Scientist: The target is an HTH arsR-type domain-containing protein, with this sequence: MNMVFKALSDPTRREILRLLRERDMTAGEIAARFNLAKPTLSGHFAVLREADLIQSDKLGTTITYRLNLSVLEEAMCLFLDHFGLALEPRPRKAKPKDAQS

The starting minibinder is: SEEEREERKEIYEFIVEGFRGFMDLLAEFLEARMRRAGYSEEEIRRFMEEYRRRQRLELRRLRELLRELREAQ

Folding the sequences together gives this model.
């Protein structure tokens, strides 16, 4: 939780995760979206990798990143529990209590 | 020192913004997950309304804590 919270406190890292939610992306594709120096962007990837929020695959000189959804979902569930909220595995189609009572 | 106190104030404000951004991101992912799981738009709206209510309370608690820390100087 703390490592994930720290990783996601930065707006650039949050946007990187938003991009990866849509699809896997290469380092070059992500870099094209930010107009940031490569060392700065590499630092963000390192923080996200250290928190296990993203994974990378290297093919030749190309690095492709993908979201580690299980880590993010675990953090989400723990945080929802802090709020006293929970998601059920599958929603019920039954009407609200008022509609049946 | 006064400089250390001012630096701590700026750090606390940075923490509040990070916390807000973190909760906003989780809200986005949560909403998307609920859609994939088959929740209706109405169910999502009601759940997210409660999430936002808790978010406002949590941020208010954090700001009050920071105020207390500054006043304890």
């Amino acid at each position: 939780m703390n490592m994930v919270f720290k990783a996601l406190s930065d707006p650039t890292r949050r946007e990187i995760l938003r991009l990866l939610r849509e699809r896997d992306m290469t380092a070059g594709e992500i870099a094209a979206r930010f107009n940031l120096a490569k060392p700065t962007l590499s630092g963000h990837f390192a923080v996200l990798r250290e928190a296990d929020l993203i994974q990378s695959d290297k093919l030749g000189t190309t690095i492709t990143y993908r979201l580690n959804l299980s880590v993010l979902e675990e953090a989400m569930c723990l945080f929802l529990d802090h709020f006293g909220l929970a998601l059920e595995p599958r929603p019920r189609k039954a009407k609200p209590k008022d509609a049946q009572s | 020192s006064e400089e250390e106190r001012e630096e701590r104030k700026e750090i606390y404000e940075f923490i509040v913004e990070g916390f807000r951004g973190f909760m906003d991101l989780l809200a986005e992912f949560l909403e998307a997950r609920m859609r994939r799981a088959g929740y209706s738009e109405e169910e999502i709206r009601r759940f997210m309304e409660e999430y936002r209510r808790r978010q406002r309370l949590e941020l208010r608690r954090l700001r009050e804590l920071l105020r207390e820390l500054r006043e304890a100087q």

All structures and binding effects here are inferred by computation, not observed.

What does L30D do in the binder's first helix?

Colleague: It is predicted to be strongly deleterious. L30 rests against the target's M76, L80 and L87, whereas the aspartate design has no reliable binding mode. Burying a charge among those greasy side chains is probably too costly.

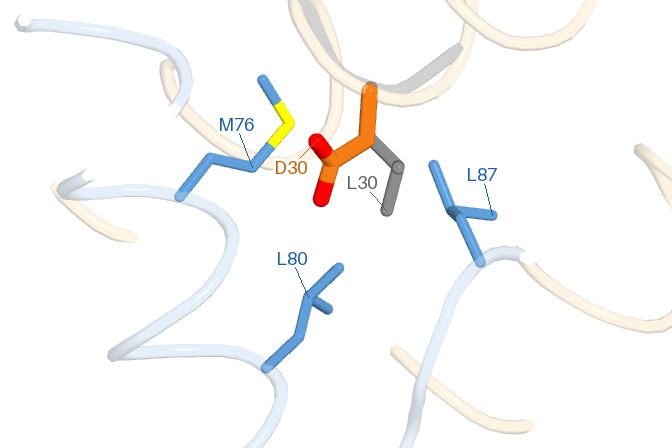
L30D is overlaid on the parent's pose near M76, L80 and L87, with the old side chain gray, the new one orange and target residues blue. Dashes in these pictures mark polar contacts in a single prediction; only those that persist from model to model count as bonds in the text.

Scientist: And L30F at the same position?

Colleague: That is expected to reduce affinity. The ring keeps the target's M76 and L80 but loses L87. Binder F29 gains M76, while F47 loses L85 and Y51 loses F83. Leucine's shape seems to matter as well as its hydrophobicity.

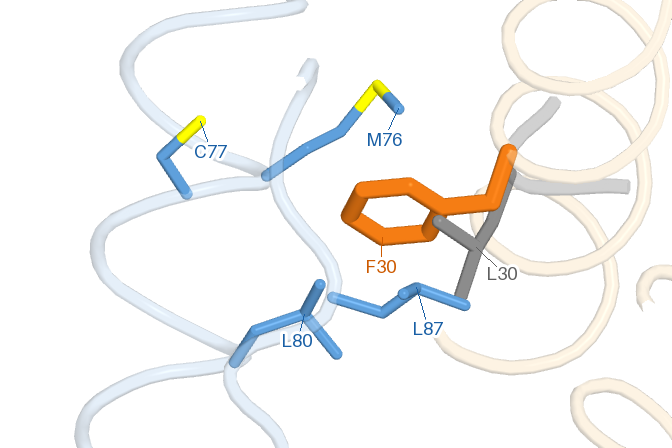
L30F is shown with target M76, C77, L80 and L87.

Scientist: What about M23V, earlier in that helix?

Colleague: It is predicted to be deleterious. Methionine touches the target's F79, and valine touches both F79 and F83, so the contacts don't explain the loss. Valine's branching near the backbone may suit a helix less well.

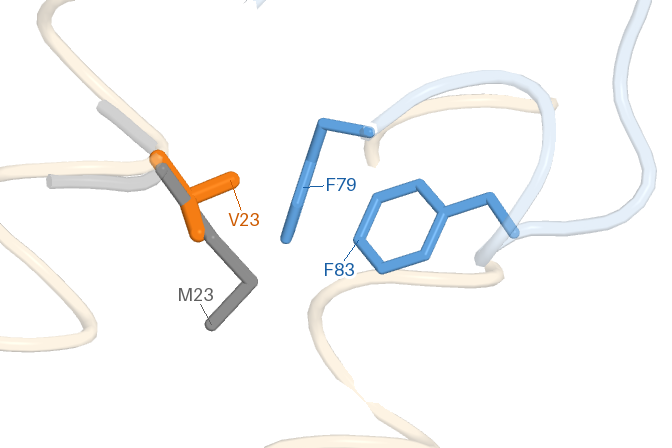
M23V appears beside target F79 and F83.

Scientist: How does E28D/Y39W fare, in the first helix and the following loop?

Colleague: The pair is expected to reduce affinity. D28 preserves the salt bridge to the target's R18 and the backbone hydrogen bond with R21. W39 trades tyrosine's hydrogen bond to the target's E88 backbone for contact with R90 and P91. That trade may be unfavorable, though the shorter acid could also contribute.

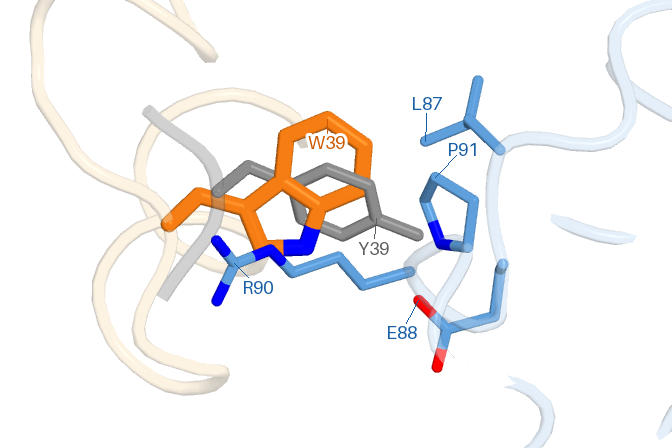
Y39W is drawn with target L87, E88, R90 and P91.

Scientist: What happens with E43L/Y51E, both in the second helix?

Colleague: The prediction is strongly deleterious, with no dependable placement of the binder. E43 has no consistent target contact, but Y51 lies against the target's F79, L80, F83 and L85. A charge in that nonpolar patch is the likelier problem, although the mutations aren't tested separately.

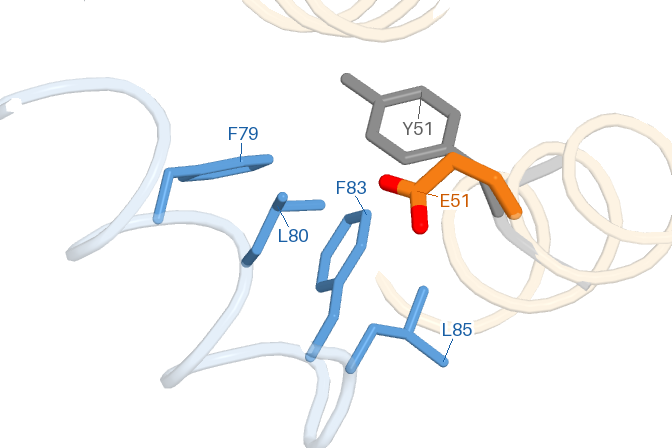
Y51E is superimposed on the parent's pose beside target F79, L80, F83 and L85.

Scientist: And M34Y/E58W, one in each helix?

Colleague: Expected affinity falls sharply, and the binding mode becomes uncertain. In the parent, M34 meets the target's L87, while E58 hydrogen-bonds to H82 and touches F83. Tryptophan cannot accept that bond as glutamate can, and either new ring might crowd the interface.

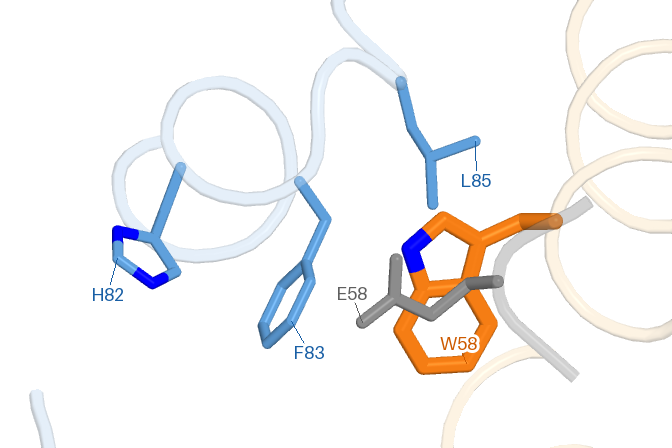
E58W is shown with target H82, F83 and L85.

Scientist: What does F29Y/E50R do?

Colleague: It is predicted to be highly deleterious, leaving no convincing complex. F29, in the first helix, nestles among the target's L17, R21, L67 and L72, and E50, in the second, touches L85. A poorly accommodated hydroxyl or the charge reversal could be responsible.

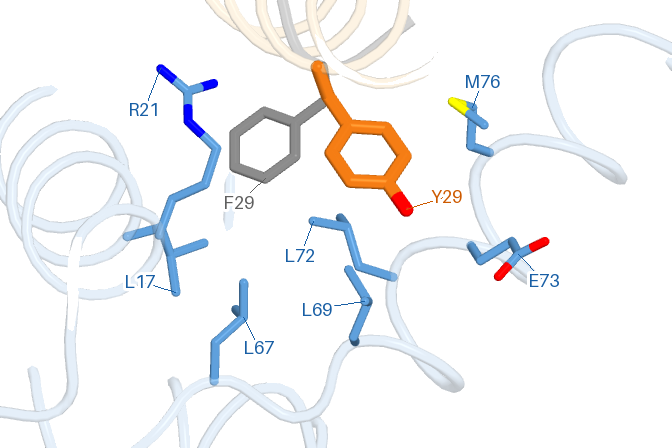
F29Y is drawn among target L17, R21, L67, L69, L72, E73 and M76.

Scientist: How about E28L alone?

Colleague: It is expected to reduce affinity greatly, and the binder has no settled position. Leucine cannot form glutamate's salt bridge with the target's R18. With only one mutation involved, this suggests that the negative charge is an important anchor.

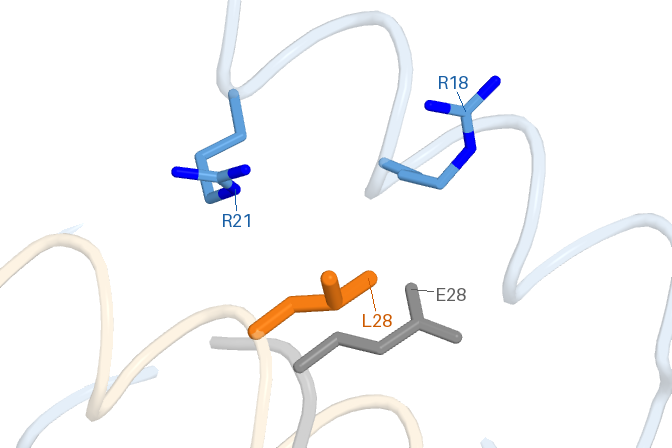
E28L appears with target R18 and R21.

Scientist: What about F47I/R54H in the second helix?

Colleague: Together they are predicted to be deleterious. F47 spans the target's L80, L85, A86 and L87, whereas isoleucine only grazes L87. H54 keeps L85 but loses arginine's contact with F83, including a hydrogen bond to its backbone. Both replacements seem to lack the necessary reach.

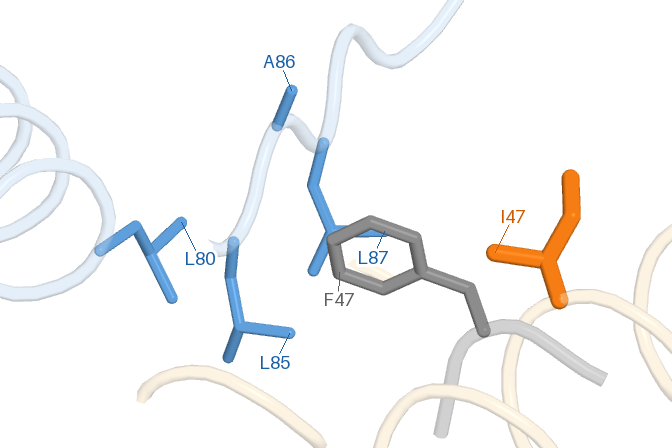
F47I is shown beside target L80, L85, A86 and L87.

Scientist: And A37M, at the end of the first helix?

Colleague: That is predicted to be beneficial, and it becomes the parent. Alanine only brushes the target's P91, while methionine reaches L87. Binder Y39 also gains contact with L87, and R36 forms a salt bridge with the target's E73. The longer nonpolar chain plausibly helps secure this edge of the interface.

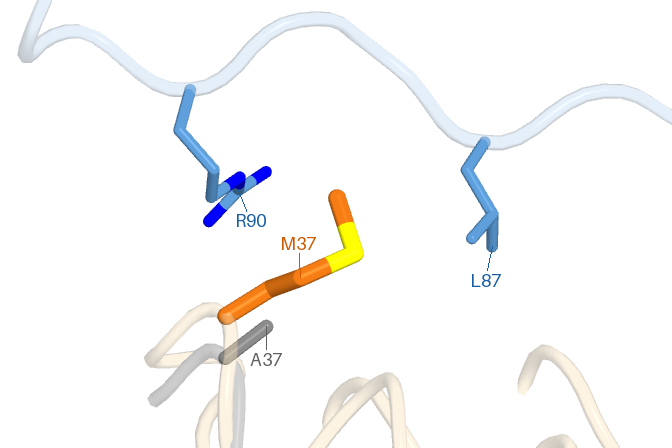
A37M is drawn with target L87 and R90.

Scientist: What does M23I/R36V do to that parent?

Colleague: It is expected to reduce affinity. I23 still touches the target's F79, but V36 gives up the E73 salt bridge without a steady replacement, and binder L30 loses M76. The missing charge may matter, as may putting two beta-branched residues in one helix.

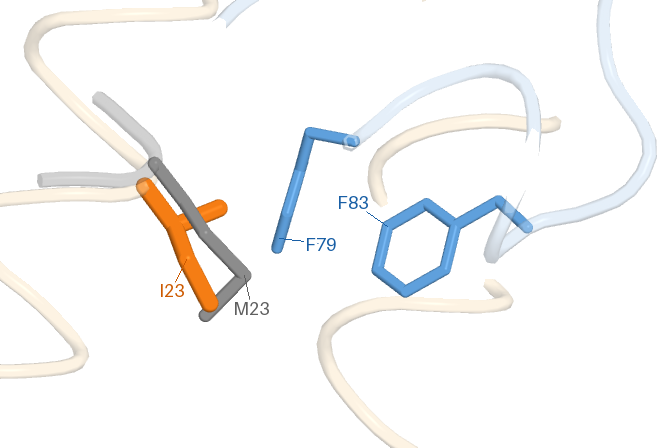
M23I appears beside target F79 and F83.

Scientist: And M23F/L26H, about a helical turn apart?

Colleague: A strongly deleterious effect is predicted, with no trustworthy binding mode. Both original residues touch the target's F79, and L26 also meets M76. Polar histidine may suit that oily surface poorly, or phenylalanine may be too bulky.

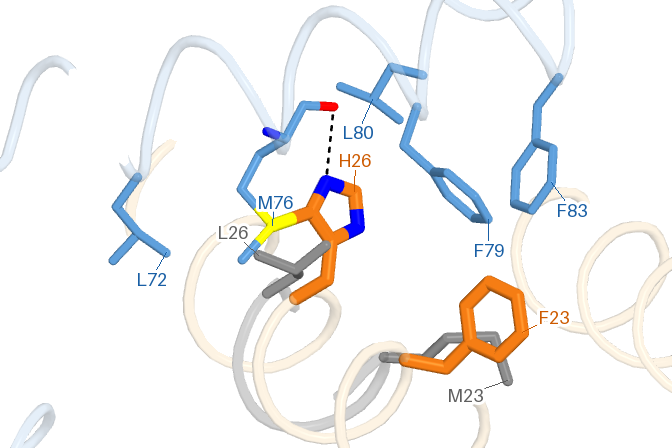
M23F/L26H is shown with target L72, M76, F79, L80 and F83.

Scientist: How does E28W/R54Y fare?

Colleague: It is expected to weaken binding severely, and no clear complex emerges. In this parent, E28 forms salt bridges with the target's R18 and R21, while R54 touches F83 and L85 and hydrogen-bonds to the F83 backbone. The result fits a need for the acid at 28, though Y54 may share the blame.

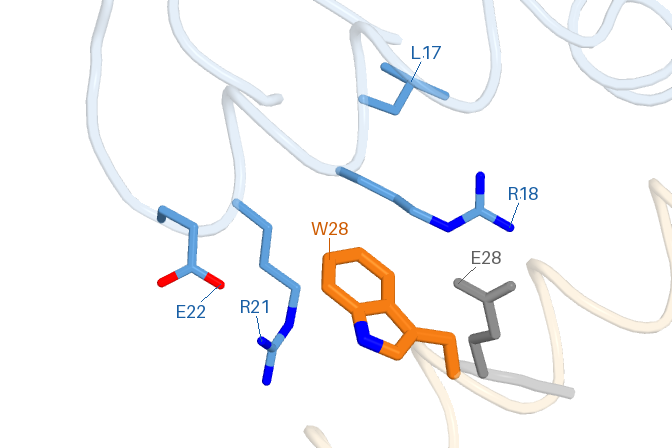
E28W is drawn with target L17, R18, R21 and E22.

Scientist: What about Y51W/Q55A in the second helix?

Colleague: This pair is expected to enhance affinity and is carried forward. W51 keeps the target's F79, L80 and F83 but releases L85, and binder L30 loses L87. A55 sits against F83, which glutamine only skims. A broader ring beside a smaller neighbor may fit more snugly, but neither can be credited alone.

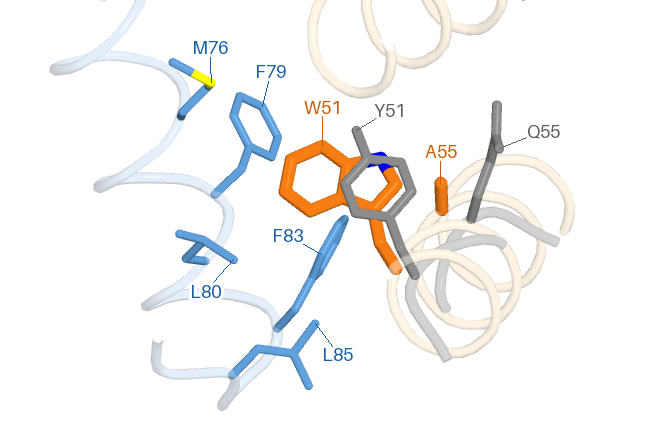
Y51W/Q55A is shown with target M76, F79, L80, F83 and L85.

Scientist: And F22Y/E28R in the first helix?

Colleague: That design is predicted to be strongly deleterious. R28 still touches the target's R18, but puts like charges together where there was a salt bridge. Y22 keeps the target's V4, L8 and F79 and swaps F5 for A75. Binder L25 also loses R18, and Y39 loses L87. Repulsion is a likely cause, though the hydroxyl could contribute.

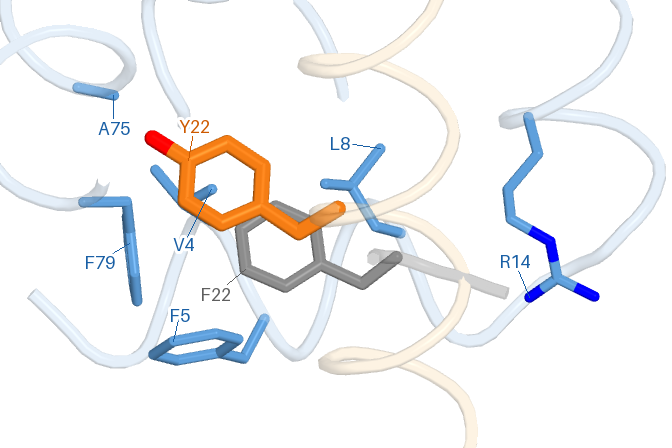
F22Y appears among target V4, F5, L8, R14, A75 and F79.

Scientist: What happens with G18P/L25R in the same helix?

Colleague: Affinity is expected to drop steeply, with the binder's placement unresolved. In the parent, G18 lightly touches the target's F5, L8, S9 and R14, and L25 lies against L8, R14 and R18. Proline could disrupt the helix, while the new arginine would face two positive charges.

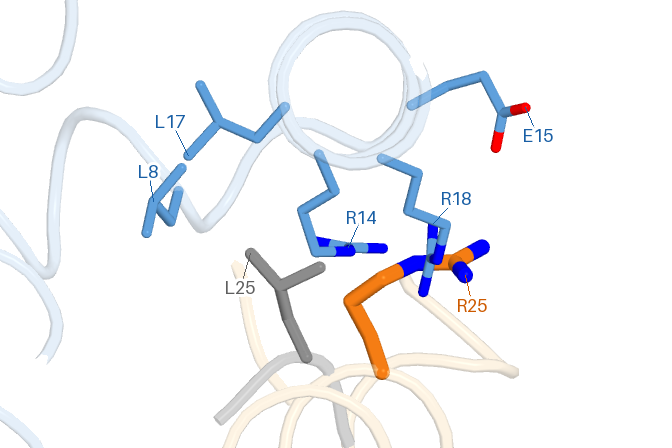
L25R is overlaid on the parent's pose near target L8, R14, E15, L17 and R18.

Scientist: And F22M/R33K, also in the first helix?

Colleague: It is predicted to be beneficial and replaces the parent. M22 keeps the target's F5, L8 and F79 but drops V4. R33 only touches the target's E73, whereas K33 also forms a salt bridge with it and reaches L87. Binder G21 gains a backbone hydrogen bond with target R14, while F19 loses F5 and L25 loses L8. The new polar interactions may outweigh those losses, but the mutations' contributions can't be separated.

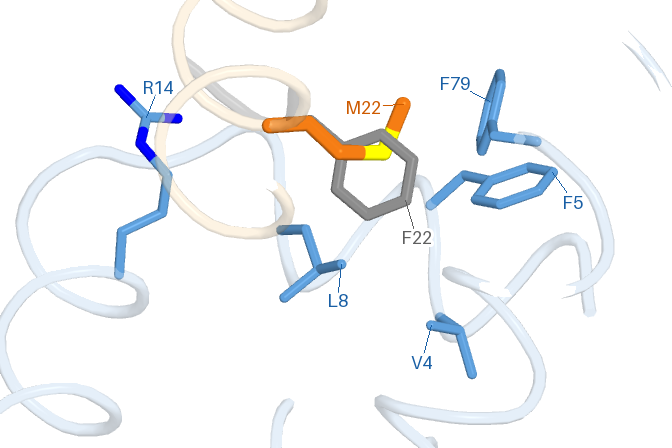
F22M is drawn with target V4, F5, L8, R14 and F79.

Scientist: Which design is best overall?

Colleague: The one carrying F22M/R33K/A37M/Y51W/Q55A, which has a confidently modelled interface and is predicted to bind far better than the start. Its sequence is: SEEEREERKEIYEFIVEGFRGMMDLLAEFLEAKMRRMGYSEEEIRRFMEEWRRRARLELRRLRELLRELREAQ

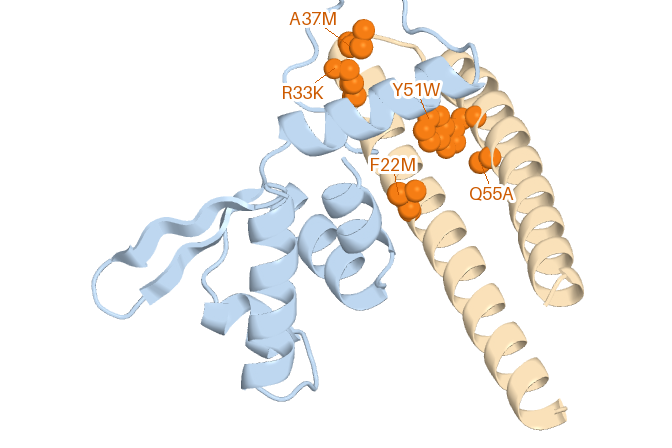
The final complex has the target in pale blue and the binder in pale orange, with side chains that differ from the start as orange spheres.

Scientist: What does this target want from a binder?

Colleague: The predictions favor a well-fitted nonpolar core. Binder M22, M23, L26, L30, F47 and W51, with a small A55 alongside, cover the target's F5, L8, M76, F79, L80, F83 and L85. Binder F29 sits by the target's L67 and L72, and M34 and M37 meet L87.

Around that core, they favor complementary charges: glutamate at binder position 28 for the target's R18, and positive side chains at 33 and 36 for E73. Binder Y39, R54 and E58 supply hydrogen bonds to the target's E88 backbone, F83 backbone and H82, respectively.

Single mutations argue against losing the acid at 28, putting aspartate or phenylalanine at 30, or placing valine at 23. Paired mutations suggest, less certainly, avoiding polar or charged groups at 26, 29 and 51, shorter side chains at 47 and 54, positive charge facing the target's arginines, and proline within the first helix.